The starting design is an antibody Fv modelled against a Roadblock/LAMTOR2 domain-containing protein from Natrialbaceae. Its heavy-chain loops lie across an acidic patch of strand and helix, with little help from the light chain.

Target sequence: MTDPDSTYGEVVAYARDDLGDDLRAVDYFDSTEYASLYIRDDVAGLYTESEFERMSVERMSNLLNVSFFEGIYDVGDFQYSVRRFDEALLIFIPVSDSSGLVISTEVDLSTSIVRFAEECFDLAQAATE

Starting design: VH: EVQLVESGGGLVQPGGSLRLSCAASGLTVSSYNMRWVRQAPGKGLEWVSLIIPGGNTDYADSVKGRFIISRHNSKNILYLQMNSLRAEDTAVYFCARSNMAVGADVWGQGTAVTVSA VL: DIQLTQSPSFLSASVGDRVTITCRASQGIDDYLAWYQQKPGRAPKLLIYAASNLFSGVPSRFSGSGSGTVFTLTISSLQPEDFATYYCQQTYDTPTTFGQGTKLEIK

Predicted complex (target, then binder):
Amino acid sequence: MTDPDSTYGEVVAYARDDLGDDLRAVDYFDSTEYASLYIRDDVAGLYTESEFERMSVERMSNLLNVSFFEGIYDVGDFQYSVRRFDEALLIFIPVSDSSGLVISTEVDLSTSIVRFAEECFDLAQAATE
Amino acid sequence: EVQLVESGGGLVQPGGSLRLSCAASGLTVSSYNMRWVRQAPGKGLEWVSLIIPGGNTDYADSVKGRFIISRHNSKNILYLQMNSLRAEDTAVYFCARSNMAVGADVWGQGTAVTVSA
Amino acid sequence: DIQLTQSPSFLSASVGDRVTITCRASQGIDDYLAWYQQKPGRAPKLLIYAASNLFSGVPSRFSGSGSGTVFTLTISSLQPEDFATYYCQQTYDTPTTFGQGTKLEIK
């Protein structure tokens, strides 16, 4: 079994290089595992074990929505989504039918979130081929 | 292959200190919830301490204030610093990777700690 | 803290028997319940997670059921290698507590 830290190391490296202090976290999840691949120190202080676990439930819900939306819109394969909250942007990137990455950033970025998300998607696809 | 290997156990006097190490391979300790679990001779399993990826920690009431869980990220080692040891701390200490959805799916072999005069 | 009580504490059975071990929680824990097997001198091994899901590599003669406060582990046809102590663990809330154990001896 390939370690997600090894598999997605280039995604983490790109995200850190491009966003610097604007990068909050990079997480991997699948049906039984969830791993924090990167977390900024001040964000790290925000979570109990229970809160970390609840984020994994939301992530699996995102995967269910992928199949649903692909069936309804008929515009090709889902690649990524960006959700904006008051204090963070969350980028969801499915990497298989049962696994994905979630990348959390600050809301006021000096760079394009779309360009950033596209590059993260491309690197994640390359890591799994 | 994923492995956790504990070391540092031994015989220590009451009131003494000991540091346990858990060397990990095939997993990155800082990416996961990591736990220490102990088992007194002839007894059941007892949770001792937790560190989560962000570095927040938690402890069983019986060890709070005396034990400190920590990790060294570049060495990929989990630690348990045990201070003010008591006879009731005598146990085999296991490190484990765990999460609340699945429980502890990776365990080390354990290291024995004996606290006696 | 959530207390888990296993029954029986001790069980003796023959190869081929069906064995059931019960774990009762002091409050509702939904399905956040894991089962472990531990042989003497060895680390625990995860068998069942989320009350009923068989962990990878675990023989299909093991199964789990239950939700809320009462859970069971069943071994459908006991084998010689199943001699061990079995523990339940709730993973609903911290501290994540264990049952006291059930020692299974094979006649």
């Amino acid at each position: 079994m390939t370690d997600p830290d090894s598999t997605y190391g280039e995604v983490v490296a790109y995200a850190r290089d491009d966003l610097g202090d604007d990068l909050r976290a990079v997480d991997y999840f699948d049906s039984t595992e969830y791993a924090s691949l990167y977390i900024r120190d001040d964000v790290a202080g925000l979570y109990t074990e229970s809160e970390f676990e609840r984020m994994s439930v939301e992530r699996m819900s995102n995967l269910l929505n992928v199949s649903f939306f692909e069936g309804i819109y008929d515009v090709g394969d889902f690649q990524y989504s960006v959700r904006r909250f008051d204090e963070a942007l969350l980028i969801f990137i499915p990497v298989s039918d049962s696994s994905g990455l979630v990348i959390s950033t600050e809301v006021d970025l000096s760079t394009s979130i779309v360009r950033f998300a596209e590059e993260c998607f491309d690197l994640a696809q390359a890591a799994t081929e | 292959e994923v492995q956790l290997v504990e070391s540092g156990g031994g015989l220590v006097q009451p009131g003494g200190s000991l540091r346990l190490s858990c060397a990990a391979s095939g997993l990155t300790v800082s990416s996961y919830n990591m736990r220490w679990v102990r088992q007194a001779p002839g007894k059941g399993l007892e949770w001792v301490s937790l560190i989560i990826p962000g570095g927040n920690t938690d402890y069983a009431d019986s060890v709070k204030g005396r034990f400190i869980i920590s990790r060294h990220n570049s060495k990929n080692i989990l630690y348990l610093q045990m201070n003010s040891l008591r006879a009731e701390d005598t146990a085999v200490y296991f490190c484990a990777r765990s999460n609340m959805a699945v429980g502890a799916d990776v365990w080390g072999q354990g290291t024995a700690v004996t606290v006696s005069a | 803290d959530i207390q888990l009580t296993q029954s029986p504490s001790f069980l003796s059975a023959s190869v081929g028997d069906r064995v059931t071990i019960t774990c009762r929680a002091s409050q509702g824990i939904d399905d956040y319940l894991a089962w472990y097997q531990q042989k003497p001198g060895r680390a625990p091994k995860l068998l069942i997670y989320a009350a009923s899901n068989l962990f990878s590599g675990v023989p299909s003669r093991f199964s789990g059921s239950g939700s809320g406060t009462v859970f069971t582990l069943t071994i459908s046809s006991l084998q010689p290698e199943d001699f061990a102590t079995y523990y339940c663990q709730q993973t609903y809330d911290t501290p994540t507590t264990f049952g006291q154990g059930t020692k299974l001896e094979i006649k």

Binder residues carry the prefix H: (heavy) or L: (light), and target residues have none. Numbering runs sequentially along each chain, without an antibody scheme. Every structure and change in binding described here is a computed prediction, not an observation.

CDR-H1 meets the target's Asp5 and the strand running through Glu33 to Ser36. CDR-H2 lies against Tyr47, Thr48, Glu49 and Phe52, while CDR-H3 reaches from Thr32 to the helical Glu53. This design is the first parent sequence.

The first step is H:G54T/H:A101L/H:V102L. H:Gly54 grazes Ile39 and Ala44, the backbone of H:Ala101 hydrogen-bonds to Glu53, and H:Val102 packs against Thr32. The binder bearing these substitutions is predicted to underperform the parent sequence by a wide margin. No reliable pose emerges. All three add bulk, so crowding is plausible, though its location is unknown.

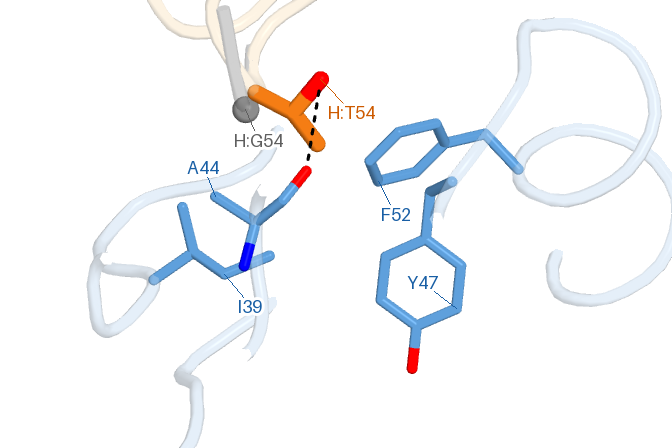
H:G54T near Ile39, Ala44, Tyr47 and Phe52, with the old side chain in gray, the new in orange and target residues in blue. These views use one predicted model apiece and draw its polar contacts as dashes; only those that persist from model to model count as bonds in the text.

H:N56R/H:N99T/H:V102S changes the same valine and two asparagines, H:Asn56 and H:Asn99, which hydrogen-bond to the backbone of Tyr47 and Thr32, respectively. Given these substitutions, the model would expect greatly diminished binding. It cannot place the binder with confidence. Bonds to backbone demand precise reach, which arginine and threonine may not reproduce.

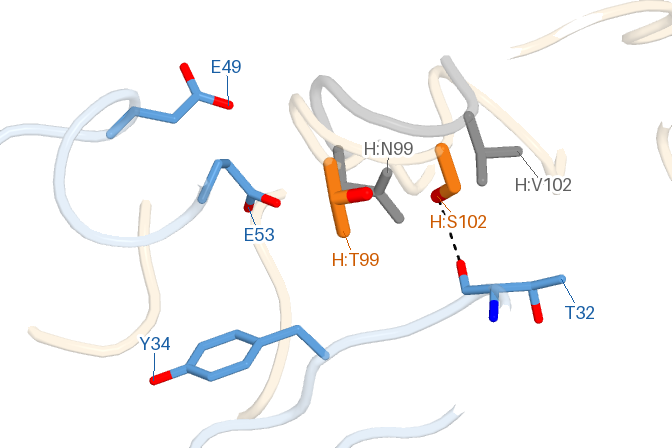
H:N99T and H:V102S with Thr32, Tyr34, Glu49 and Glu53.

Next comes H:A101V/H:D105S/L:D93E. H:Ala101 offers its backbone to Glu53, H:Asp105 sits close to the like-charged Glu33, and L:Asp93 only brushes Ser50. Introduced into the binder, the set gives an improved predicted affinity, and this becomes the parent sequence. H:Val101 packs against Glu53, H:Ser105 hydrogen-bonds to Glu33, and L:Glu93 makes no lasting contact. H:Arg97 adds packing to its salt bridge with Glu33. Trading repulsion for a hydrogen bond is the likeliest benefit, although it is not tested alone.

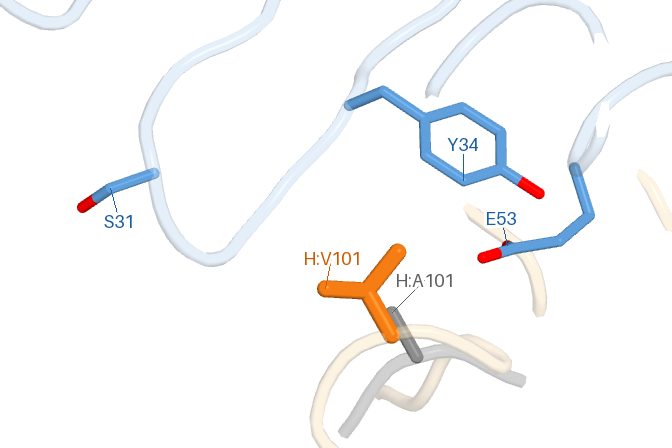
H:A101V with Ser31, Tyr34 and Glu53.

In H:S30N/H:G54W/H:V102Y, the outgoing serine and glycine lightly touch Ser36 and Ala44, respectively, and the valine rests on Thr32. With these substitutions, predicted binding weakens sharply. The model finds no convincing complex, perhaps because large aromatic rings cannot fit where small residues lay close to the target.

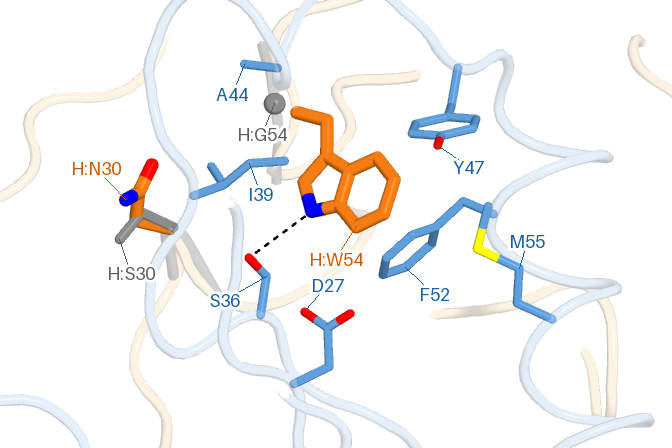
H:G54W and H:S30N with Ser36, Ile39, Ala44, Tyr47 and Phe52.

H:Y32F/H:N56D/H:V102L alters the tyrosine lying on Tyr34 and Ala35, the asparagine bonded to the Tyr47 backbone, and the valine on Thr32. When it is introduced, the modelled complex is much weaker. The pose is uncertain, but the substitutions are less conservative than they look: aspartate cannot donate a hydrogen bond as asparagine does, and it brings negative charge to an acidic surface.

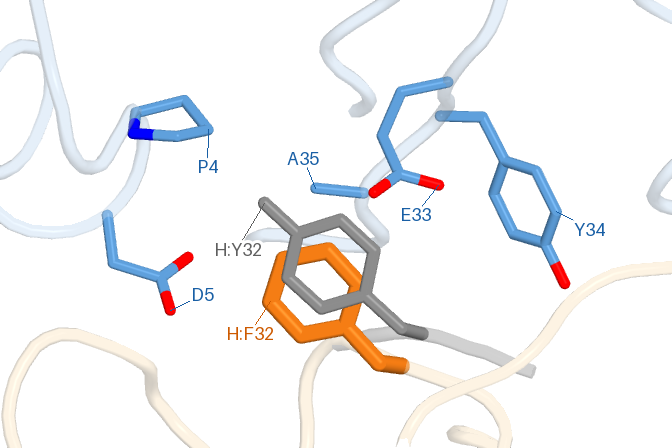
H:Y32F with Pro4, Asp5, Glu33, Tyr34 and Ala35.

H:R35Y/H:I52Y replaces an arginine salt-bridged to Glu49 and an isoleucine nestled against Thr48, Glu49 and Phe52. The binder bearing this pair is predicted to fall far short of the parent sequence. No dependable arrangement is found. Lost charge pairing, an oversized ring at H:52, or both could be responsible.

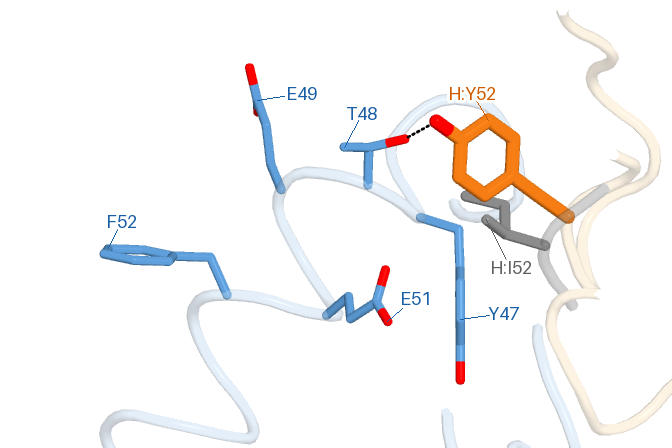
H:I52Y with Tyr47, Thr48, Glu49 and Phe52.

The step H:T28H/H:R97Y concerns two other acidic sites: H:Thr28 hydrogen-bonds to and packs against Asp5, while H:Arg97 lies along Glu33 in a salt bridge. Given this pair, the model would expect diminished binding. Both new rings keep the packing, and H:Tyr97 bonds to the Tyr34 backbone, but the original polar links disappear, as does the bond from H:Asn33 to Glu49. Packing seems a poor exchange for direct partners to these carboxylates.

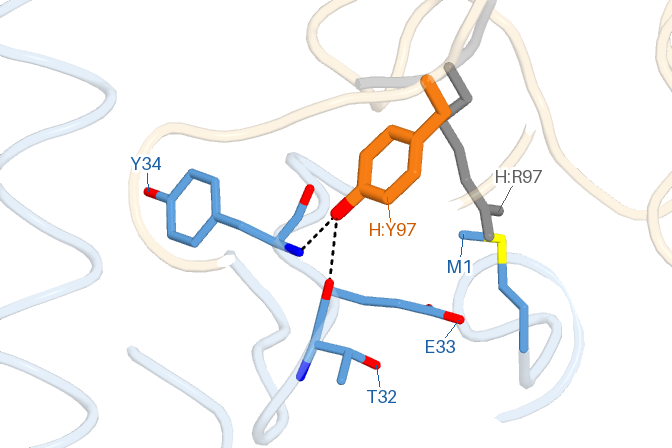
H:R97Y with Thr32, Glu33 and Tyr34.

H:R35K/H:I52F revisits the arginine paired with Glu49 and the isoleucine against Thr48, Glu49 and Phe52. Introduced into the binder, it gives a severely compromised predicted affinity. The binder has no well-defined placement. Keeping the positive charge is therefore not enough here: arginine's geometry may matter, or H:52 may have no room for either aromatic ring tried.

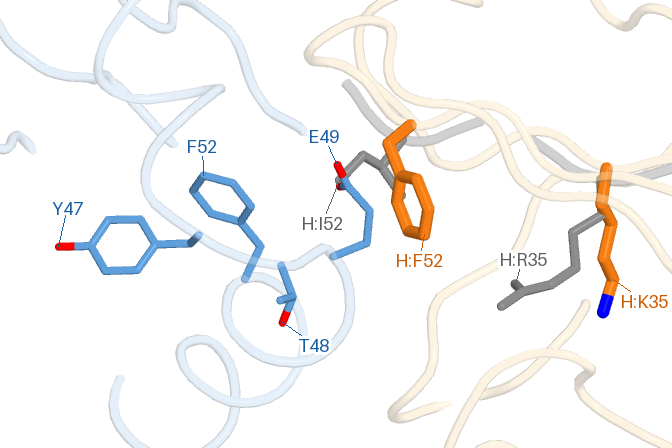
H:I52F and H:R35K with Tyr47, Thr48, Glu49 and Phe52.

In H:N33S/H:V101A, an asparagine hydrogen-bonded to Tyr34 and Glu49 is shortened, and the valine against Glu53 reverts to alanine. With this pair, predicted binding improves greatly, and it is carried into the parent sequence. H:Ser33 hydrogen-bonds to Glu53, H:Arg35 switches its salt bridge from Glu49 to Glu53, and H:Ala101 packs against Val57 and Met60. H:Ile52 leaves Thr48, and H:Asp58 comes near the like-charged Glu49. The smaller side chains appear to let the binder settle differently along the helix.

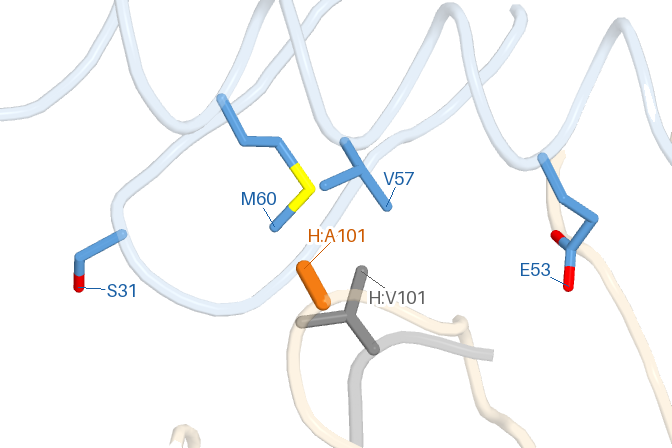
H:V101A with Ser31, Glu53, Val57 and Met60.

H:G54K/H:R97G/H:V102T changes the glycine skimming Ala44, the arginine paired with Glu33, and the valine on Thr32. When it is introduced, the complex is predicted to be far weaker. No trustworthy pose remains. Stripping Glu33 of its positive partner is one likely cost, and lysine may crowd the space beside Ala44.

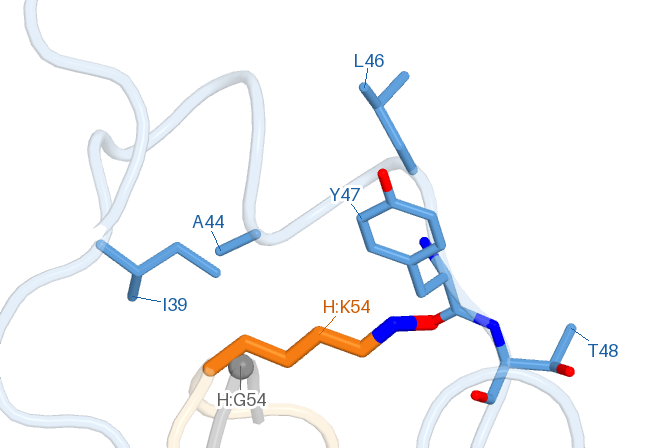
H:G54K with Ile39, Ala44, Leu46, Tyr47 and Thr48.

H:S33R/H:D58H replaces the serine bonded to Glu53 and the aspartate pressed against Glu49. The binder bearing both is predicted to perform far below the parent sequence. The model settles on no clear complex. Although the charge changes look suited to these glutamates, arginine may simply be too long for the space serine fills.

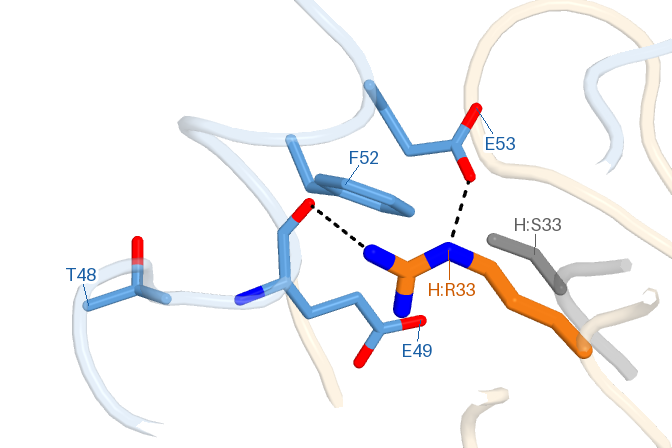
H:S33R with Thr48, Glu49, Phe52 and Glu53.

H:V102I/L:Y32E involves both chains, with H:Val102 packed against Thr32 and L:Tyr32 against Val57. Given these substitutions, the model would expect reduced binding. H:Ile102 keeps the Thr32 contact, while L:Glu32 gives up Val57 for a salt bridge with Arg54. That ion pair may not repay the lost aromatic packing, though the larger isoleucine could also contribute.

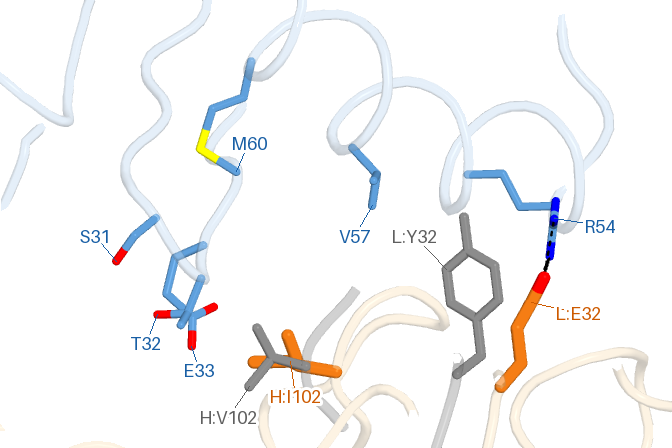
H:V102I and L:Y32E with Thr32, Arg54, Val57 and Met60.

In H:N99H/H:S105K/L:F55L, the asparagine bonds to the Thr32 backbone, the serine bonds to Glu33, and the phenylalanine packs against Thr32. Introduced together, they give a badly compromised predicted affinity. H:His99 turns to Tyr34 and Ser56, H:Lys105 forms a salt bridge with Glu33 and bonds to Thr32, and L:Leu55 scarcely reaches Thr32. H:Arg97 loses its packing on Glu33, and H:Ala101 leaves Met60. The added contacts apparently fail to offset the disturbed fit around CDR-H3.

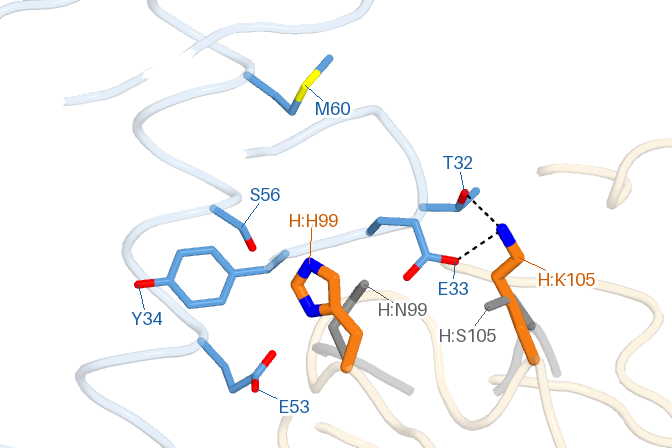
H:N99H and H:S105K with Thr32, Glu33, Tyr34 and Ser56.

H:S33N/H:A101R exchanges the serine bonded to Glu53 and the alanine against Val57 and Met60. With this pair, predicted binding holds roughly steady, and the parent sequence is kept. H:Asn33 and H:Arg35 return to Glu49, H:Asp58 moves away from it, and H:Arg101 only grazes Ser31 and Glu53. Either glutamate can seemingly anchor the binder. This variant differs from the previous parent sequence only in having arginine for valine at H:101, which suggests that removing the branched valine accounted for much of the earlier large gain.

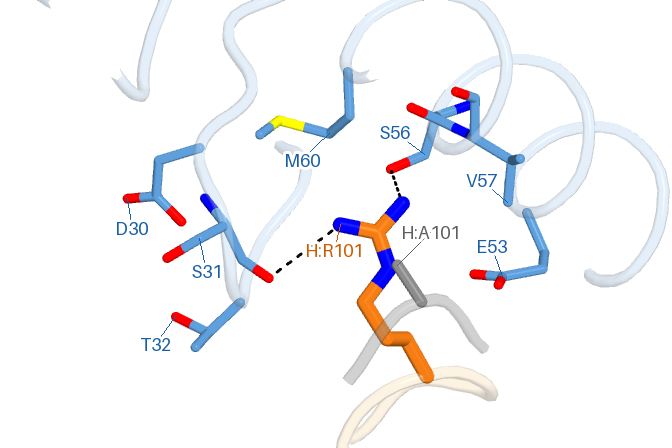
H:A101R with Ser31, Glu53, Val57 and Met60.

H:Y32K/H:M100I replaces the tyrosine on Tyr34 and Ala35 and the methionine on Glu53. When it is introduced, the modelled complex is weaker. H:Lys32 forms salt bridges with Asp3 and Asp5 but leaves Tyr34, and H:Ile100 packs against Glu53, Arg54 and Val57. H:Thr28 loses its hydrogen bond to Asp5, and H:Ser31 loses one to the Ser36 backbone. The lysine may draw CDR-H1 out of its fit along the strand.

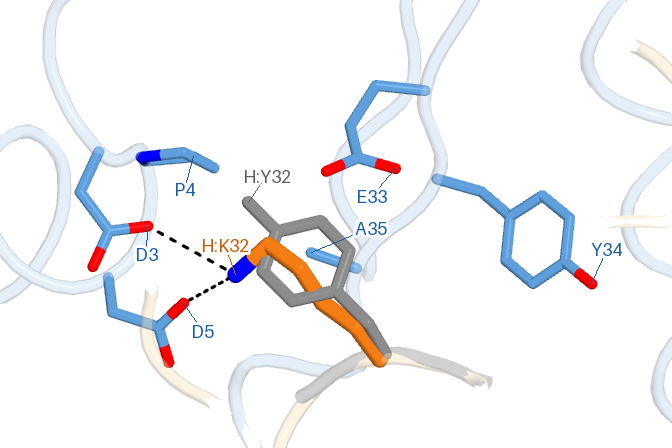
H:Y32K with Asp3, Asp5, Glu33, Tyr34 and Ala35.

H:G54M/H:V102Q puts longer, flexible side chains in place of the glycine beside Ala44 and the valine on Thr32. The binder bearing them is predicted to do much worse than the parent sequence. No credible pose is obtained. Crowding is again plausible, but because H:Gly54 never changes without H:Val102, their effects cannot be separated.

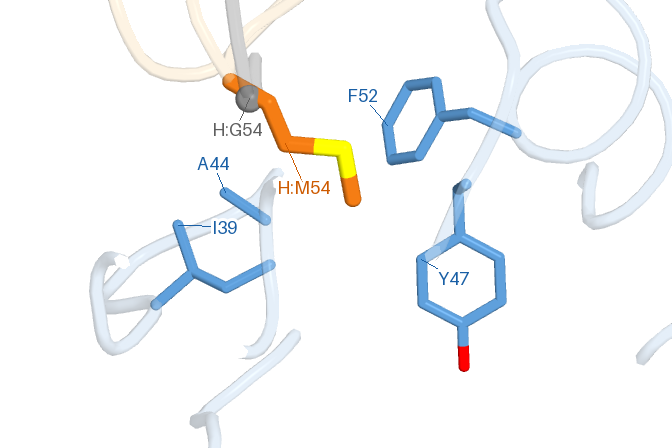
H:G54M with Ile39, Ala44, Tyr47 and Phe52.

The best design overall comes from the H:N33S/H:V101A step. It differs from the start by H:N33S/H:D105S/L:D93E, has a confidently modelled interface, and is predicted to bind far better.

Final design: VH: EVQLVESGGGLVQPGGSLRLSCAASGLTVSSYSMRWVRQAPGKGLEWVSLIIPGGNTDYADSVKGRFIISRHNSKNILYLQMNSLRAEDTAVYFCARSNMAVGASVWGQGTAVTVSA VL: DIQLTQSPSFLSASVGDRVTITCRASQGIDDYLAWYQQKPGRAPKLLIYAASNLFSGVPSRFSGSGSGTVFTLTISSLQPEDFATYYCQQTYETPTTFGQGTKLEIK

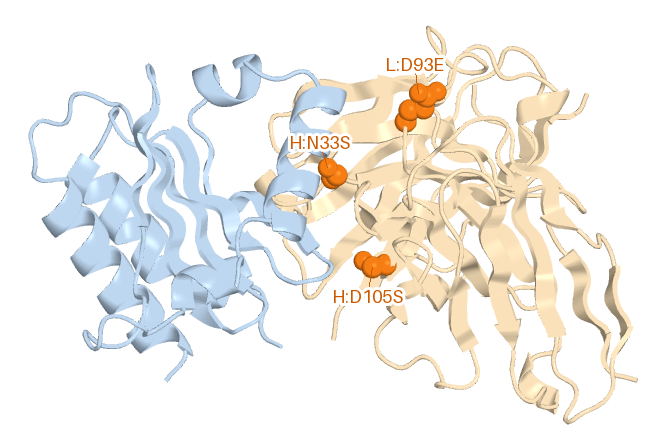
The whole final complex, with the target in pale blue, the binder in pale orange and side chains that differ from the start as orange spheres.

The predictions favor well-fitted partners for this target's carboxylates. Glu33 is best served by arginine at H:97 beside a small, neutral hydroxyl at H:105. Glu49 or Glu53 takes arginine at H:35 and a compact hydrogen-bonding residue at H:33, while Asp5 pairs with the hydroxyls of H:Thr28 and H:Ser31. Backbone bonds from H:Ser31, H:Asn56 and H:Asn99 appear worth preserving.

Around these anchors, the predictions favor aromatic packing by H:Tyr32 on Tyr34 and Ala35, L:Tyr32 on Val57, and L:Tyr49 and L:Phe55 on Thr32. Compact nonpolar residues complete the fit: H:Ile52 and H:Pro53 against Phe52, H:Val102 against Thr32, and H:Ala101 against Val57 and Met60, although arginine is tolerated at H:101 alongside H:Asn33.

They argue against an acid next to Glu33, aromatic rings at H:52, valine at H:101, replacing H:Gly54 or H:Val102, and new salt bridges bought at the expense of existing packing. Since the substitutions all come in groups, these preferences for individual positions remain inferences.